Scientist: The target is a bacterial acyl carrier protein: MTDLKNELRSLIVEALRLNQPPESIPENNLTATLGLDSINSLELLILVEDHFKIRINDEDLSVALVDSLDVLSNYITGKLLLPSQDSGEAEVGAII

The starting nanobody, numbered sequentially along its chain, is: QVQLQESGGGLVQAGGSLRLSCAASGSIVSKAWMTWYRQAPGKQREWVATMLTDGKTIYASSVEGRFTLSRDNAKNTVYLQMNSLKPEDTAVYYCNLAEGFTQYWGQGTQVTVSS

All structures and binding effects here are computed, not measured.

The first trial changes the binder's leucine 52 to lysine, isoleucine 58 to valine and phenylalanine 101 to histidine. What do the originals touch?

Colleague: In CDR2, Leu52 meets target Tyr75, and Ile58 meets Val71 and Asn74. Phe101, in CDR3, nestles among the target's Ser38, Ser41, Leu42, Leu61, Ser62 and Val63. The variant ranks lower, with no reliable placement. Polar replacements may suit these partly greasy surfaces poorly.

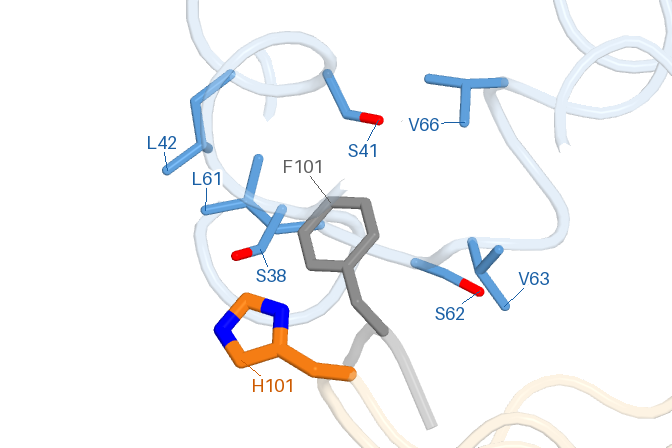
Phenylalanine 101 (gray) to histidine (orange), overlaid on the earlier pose, with target residues including Leu42 and Val63 in blue. Each close-up shows one of several predicted models, with close polar atoms joined by dashes; the text counts only contacts that most of the models share.

Scientist: What about tyrosine 59 to leucine with phenylalanine 101 to asparagine?

Colleague: Tyr59, in CDR2, only grazes target Asn74, while Phe101 has its broad contact. Predicted binding is reduced and the pose uncertain. Losing the ring seems the likelier cause.

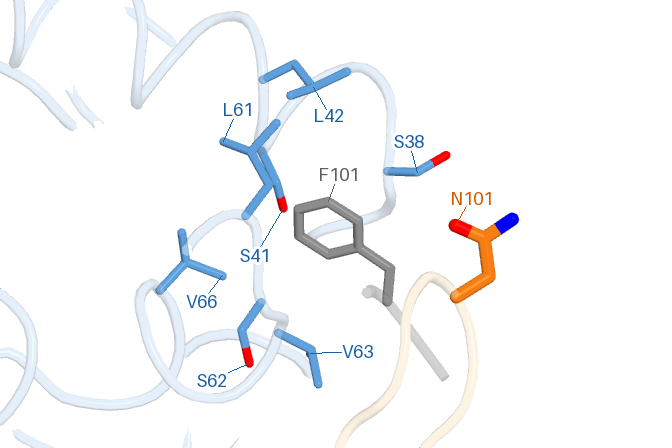
Phenylalanine 101 to asparagine, overlaid on the earlier pose near target Leu42 and Leu61.

Scientist: And threonine 35 to tyrosine, threonine 53 to glutamine and phenylalanine 101 to aspartate?

Colleague: Thr35, in CDR1, brushes target Ala64, and Thr53, in CDR2, brushes Glu59 and Asp60. The set is inferior by the score, with no dependable pose. Burying aspartate's charge where Phe101 meets the target's leucines would probably be costly.

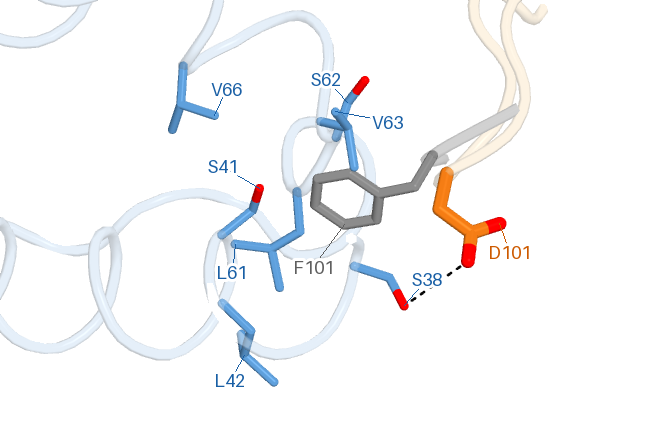
Phenylalanine 101 to aspartate, beside target Leu42, Leu61 and Val63.

Scientist: Next is glycine 100 to serine with phenylalanine 101 to tyrosine.

Colleague: Gly100 forms a backbone-to-backbone hydrogen bond with target Val63, right beside Phe101. The pair is predicted to weaken binding, and the placement is unclear. Serine could distort the loop, or tyrosine's hydroxyl could fit badly.

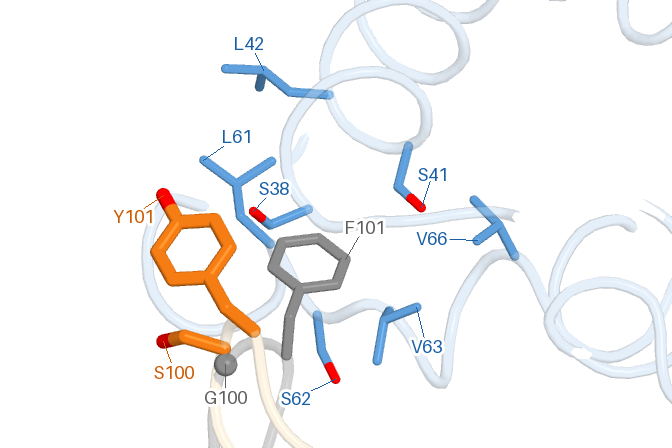
Glycine 100 to serine and phenylalanine 101 to tyrosine, near target Ser62 and Val63.

Scientist: Suppose we change threonine 53 to alanine, lysine 56 to alanine and glycine 100 to glutamate?

Colleague: Thr53 is peripheral, Lys56 in CDR2 skims target Gly78, and Gly100 makes that backbone bond. This ranks lower, without a settled pose. Since Phe101 is intact, I suspect the close approach at position 100 leaves little room for a side chain.

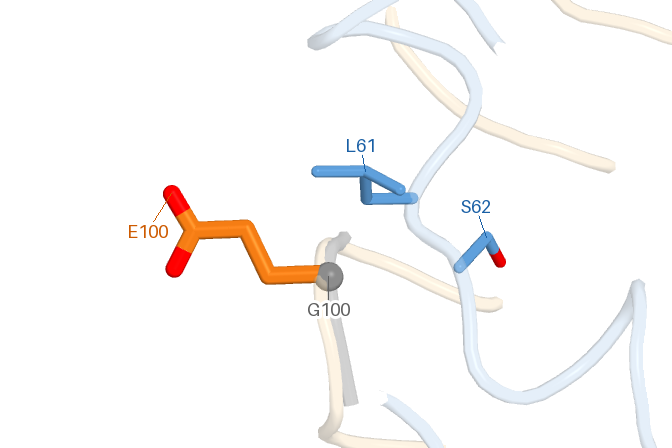
Glycine 100 to glutamate, beside target Leu61 and Ser62.

Scientist: How do alanine 98 to methionine, glycine 100 to phenylalanine and phenylalanine 101 to isoleucine fare?

Colleague: Ala98 lightly touches target Ser62, Val63 and Ala64, the stretch its CDR3 neighbours also grip. The changes are predicted to diminish binding. No trustworthy pose emerges, perhaps because the extra bulk crowds the loop.

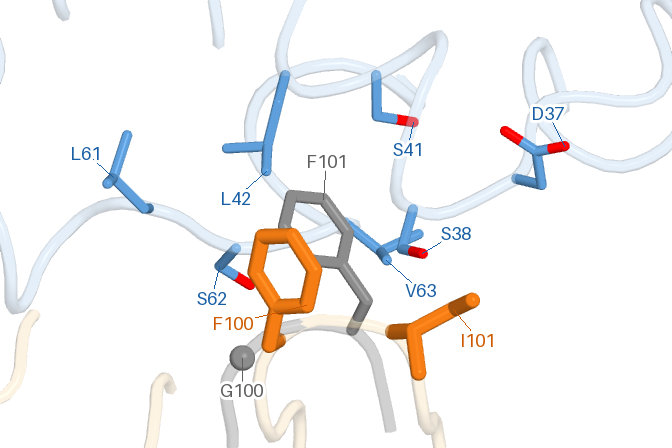
Glycine 100 to phenylalanine and phenylalanine 101 to isoleucine, near target Ser38 and Val63.

Scientist: What of isoleucine 58 to valine with phenylalanine 101 to lysine?

Colleague: Ile58 rests on target Val71 and Asn74, and Phe101 on the patch around Leu42. The variant is inferior by the score, its position unresolved. A flexible, charged lysine is probably a poor substitute for a flat ring.

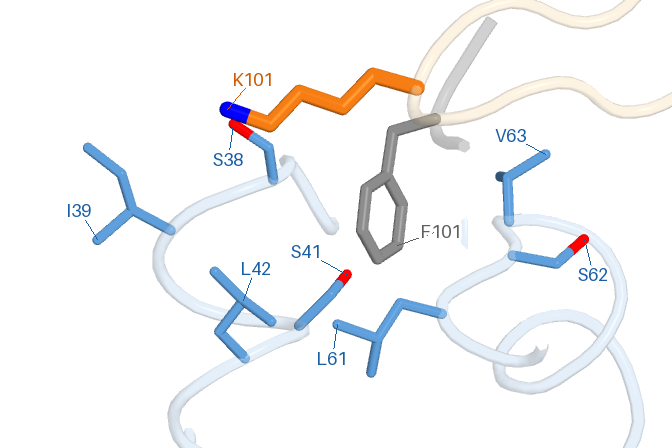
Phenylalanine 101 to lysine, overlaid on the earlier pose near target Ile39 and Leu42.

Scientist: Now take threonine 35 to tyrosine, leucine 52 to isoleucine and phenylalanine 101 to asparagine.

Colleague: The originals reach target Ala64, Tyr75 and the Leu42 patch, respectively. Predicted binding is reduced, with no convincing placement. Asparagine may again cover too little surface, though tyrosine could also crowd position 35.

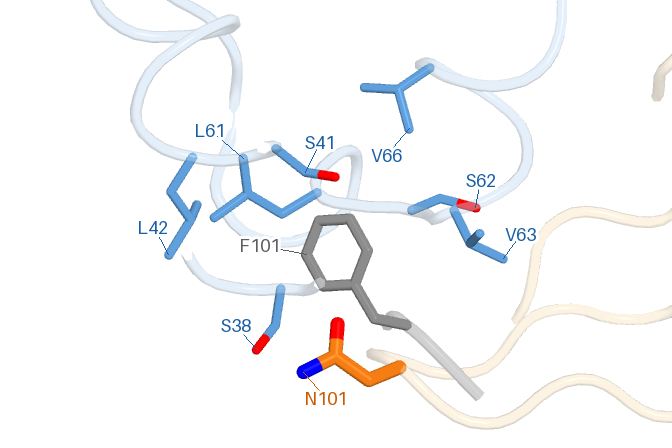
Phenylalanine 101 to asparagine, overlaid on the earlier pose beside target Ser41 and Val63.

Scientist: What happens with tryptophan 33 to histidine and glutamine 103 to tyrosine?

Colleague: Trp33, in CDR1, lies against target Asp60, Ser62, Ala64, Leu65 and Tyr75. Gln103, in CDR3, touches Val63. Predicted binding is essentially unchanged, so the starting sequence remains the best design so far.

His33 loses target Tyr75 but hydrogen-bonds to Ser62, while Tyr103 still touches Val63. Elsewhere, binder Tyr37 gains a hydrogen bond to Asp67, Trp47 reaches Asn28 and Thr50 settles against Val71. Gains and losses may cancel.

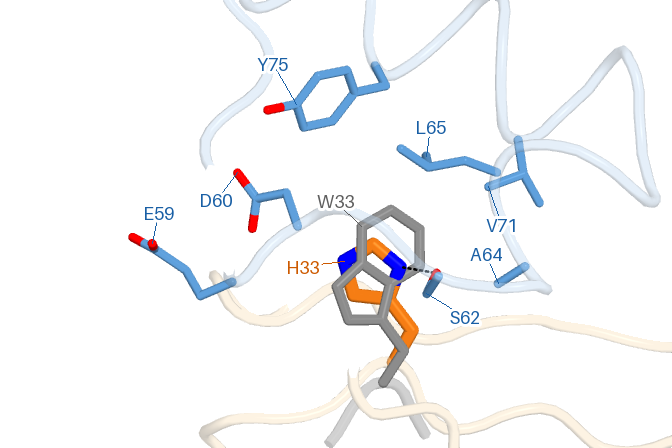
Tryptophan 33 to histidine, among target Asp60, Ser62 and Tyr75.

Scientist: And alanine 98 to isoleucine, phenylalanine 101 to isoleucine and glutamine 103 to tyrosine?

Colleague: All three originals touch target Val63, Ala98 only faintly. The combination ranks lower and cannot be placed reliably. Tyr103 appears tolerated in the previous trial, so suspicion falls on the isoleucines.

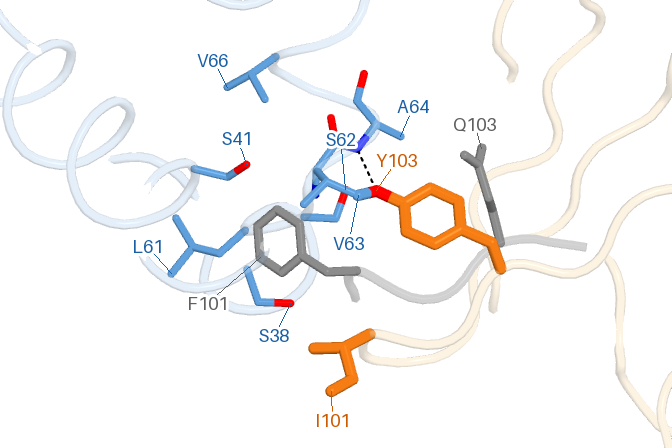
Phenylalanine 101 to isoleucine and glutamine 103 to tyrosine, around target Val63.

Scientist: How about threonine 35 to valine, threonine 50 to tryptophan and isoleucine 58 to tryptophan?

Colleague: Thr35 grazes target Ala64, and Thr50, in CDR2, grazes Val71, which Ile58 contacts more fully. This is predicted to weaken binding, leaving the pose in doubt. Two tryptophans may overfill the space along that target helix.

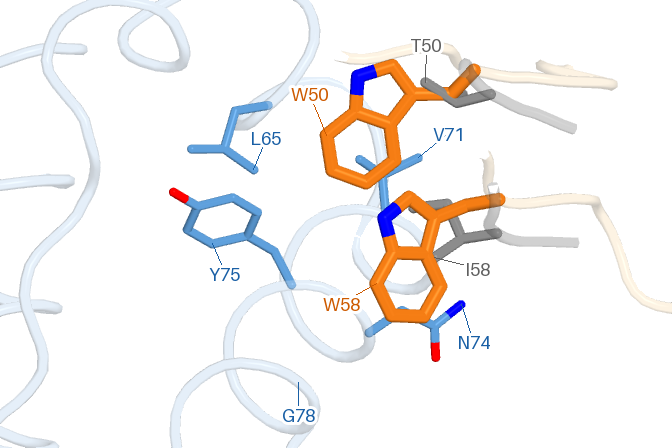
Threonine 50 and isoleucine 58 to tryptophan, near target Val71 and Asn74.

Scientist: What about glycine 100 to leucine with phenylalanine 101 to proline?

Colleague: These positions supply the backbone bond to target Val63 and the ring beside it. The pair is inferior by the score, with no clear pose. Proline removes the ring's broad surface and restricts the backbone, plausibly disturbing both contacts.

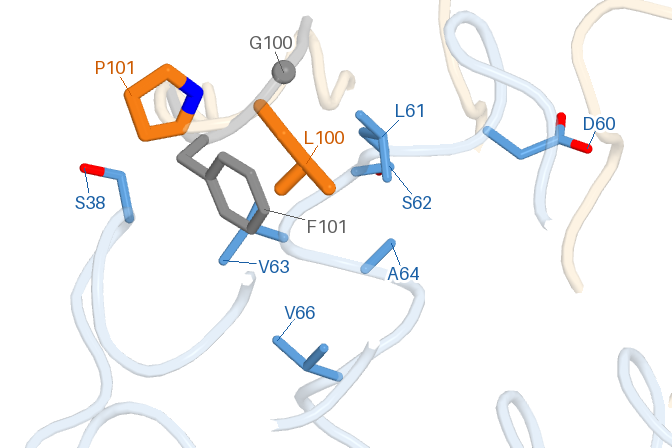
Glycine 100 to leucine and phenylalanine 101 to proline, overlaid on the earlier pose near target Ser62 and Val63.

Scientist: Next come tryptophan 33 to phenylalanine and lysine 56 to arginine.

Colleague: Trp33 spans the target from Asp60 to Tyr75, while Lys56 hardly reaches Gly78. The pair is predicted to boost binding greatly and becomes the best design so far.

Phe33 keeps all the old contacts except target Tyr75. Arg56 hydrogen-bonds to both the backbone and side chain of Asn74. Binder Thr53 bonds to Asp60, Tyr37 bonds to Asp67, and Thr50 leans on Val71. A smaller, nonpolar ring may let the surfaces settle together, but neither change is tested alone.

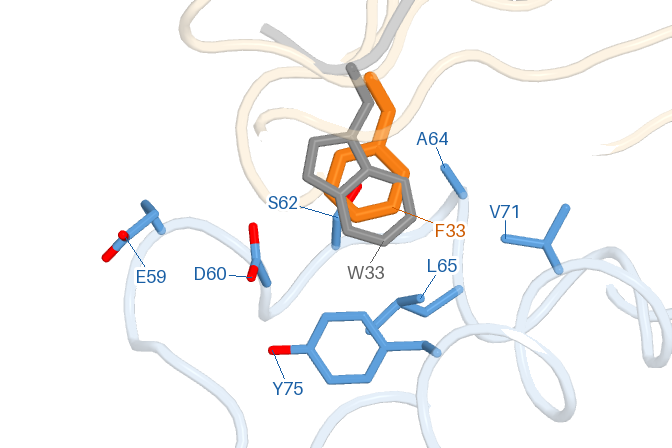
Tryptophan 33 to phenylalanine, beside target Asp60, Ala64 and Leu65.

Scientist: From that design, what about arginine 56 to lysine, isoleucine 58 to valine and phenylalanine 101 to tryptophan?

Colleague: Arg56 has its bonds to target Asn74, and Ile58 contacts Asp70, Val71 and Asn74. Phe101 now touches Ser38, Ser41, Leu61, Ser62 and Val63. Predicted binding is improved, so all three carry forward.

Lys56 merely brushes Asn74, Val58 loses Val71, and binder Leu52 regains Tyr75. Trp101 meets the same residues as Phe101, so the contacts hardly explain the gain, though its larger ring may cover them better. Arginine's bonds look dispensable, and Val58 seems an unlikely culprit in the earlier setbacks.

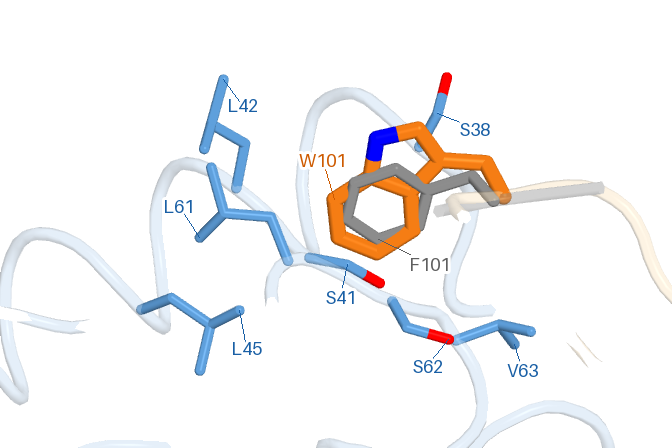
Phenylalanine 101 to tryptophan, among target Ser38, Leu42, Leu45 and Val63.

Scientist: And leucine 52 to phenylalanine with threonine 53 to isoleucine?

Colleague: Leu52 lies on target Tyr75, and Thr53 hydrogen-bonds to Asp60. The result is superior by the score and is now the best design so far. Phe52 spreads across Val71, Asn74 and Tyr75, while Ile53 only skims Glu59 and Asp60. The ring's wider coverage probably outweighs the lost bond.

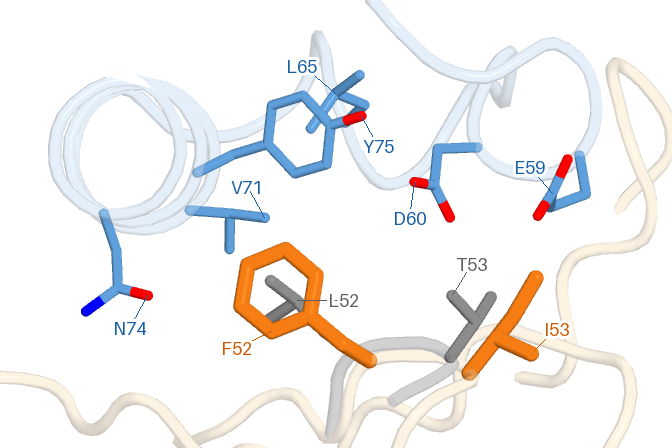
Leucine 52 to phenylalanine and threonine 53 to isoleucine, with target Asp60, Val71 and Tyr75.

Scientist: What follows from isoleucine 53 to arginine and glutamine 103 to isoleucine?

Colleague: Ile53 sits lightly by target Glu59 and Asp60, and Gln103 rests on Val63. This ranks far lower, so neither is kept. Arg53 lies against Glu59 and hydrogen-bonds to its backbone, and Ile103 retains Val63. However, binder Phe52 loses Asn74, and Trp101 loses the Leu42 contact it has in the best design so far. A new bond at the edge may come at the cost of seating both rings.

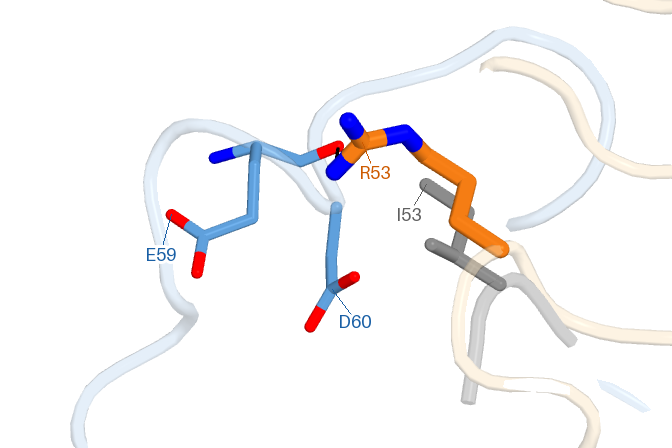
Isoleucine 53 to arginine, beside target Glu59 and Asp60.

Scientist: How about phenylalanine 33 to tyrosine, isoleucine 53 to valine and valine 58 to serine?

Colleague: Phe33 contacts target Asp60, Ser62 and Ala64, Ile53 is marginal, and Val58 meets Asp70, Val71 and Asn74. The set is predicted to diminish binding and is dropped.

Tyr33 bonds to Asp60's backbone and reaches Leu65 and Val71, but Val53 has no lasting contact and Ser58 keeps only Asn74. Binder Ala98 gains Ala64, Tyr37 trades its Asp67 bond for contact with Asn28, and Trp47 loses Asn28 and Val71. The grip on the target's Val71 helix appears to loosen.

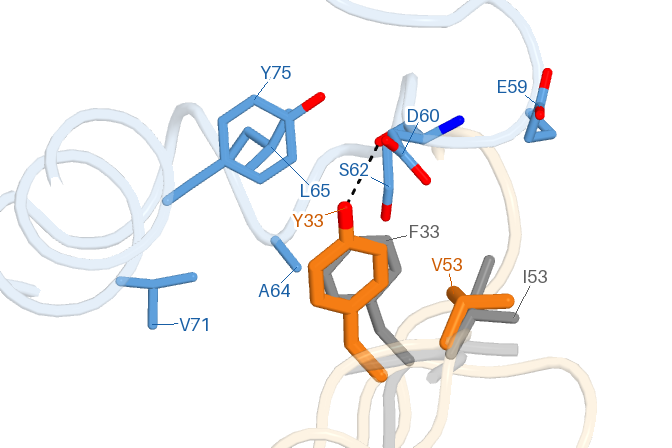
Phenylalanine 33 to tyrosine and isoleucine 53 to valine, near target Asp60, Leu65 and Val71.

Scientist: Which design is best overall?

Colleague: The one carrying Phe33, Phe52, Ile53, Val58 and Trp101. It ranks far higher than the start, with a confidently predicted interface: QVQLQESGGGLVQAGGSLRLSCAASGSIVSKAFMTWYRQAPGKQREWVATMFIDGKTVYASSVEGRFTLSRDNAKNTVYLQMNSLKPEDTAVYYCNLAEGWTQYWGQGTQVTVSS

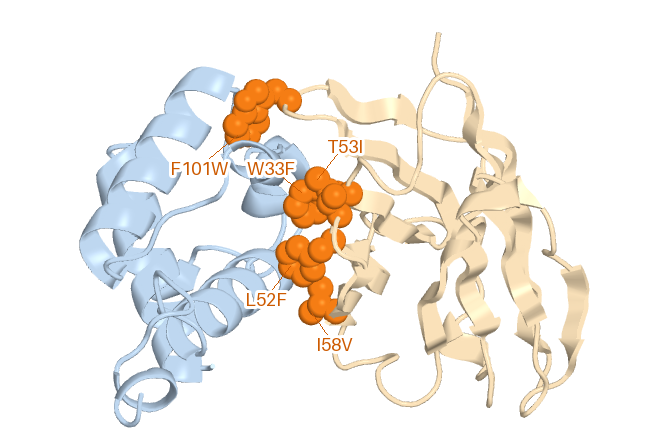
The final complex, with the target pale blue, the binder pale orange and the changed side chains as orange spheres.

Scientist: So what does this target want from a binder?

Colleague: The predictions favor a large aromatic at binder position 101, tryptophan or phenylalanine, against target Leu42, Leu61 and Val63. Beside it, they favor Gly100, whose backbone bonds to Ser62 and Val63. Phenylalanine suits position 33, over Asp60, Ser62 and Ala64, and position 52, over Val71, Asn74 and Tyr75. Binder Trp47, Thr50 and a modest hydrophobic residue at 58 flank Val71, while Tyr37 and Lys56 add hydrogen bonds to Asp67 and Asn74.

The predictions argue against small or charged residues at 101, side chains at 100, tryptophans at both 50 and 58, and extra hydrogen bonds that cost nonpolar contact. Because the changes come in groups, each individual preference remains an inference.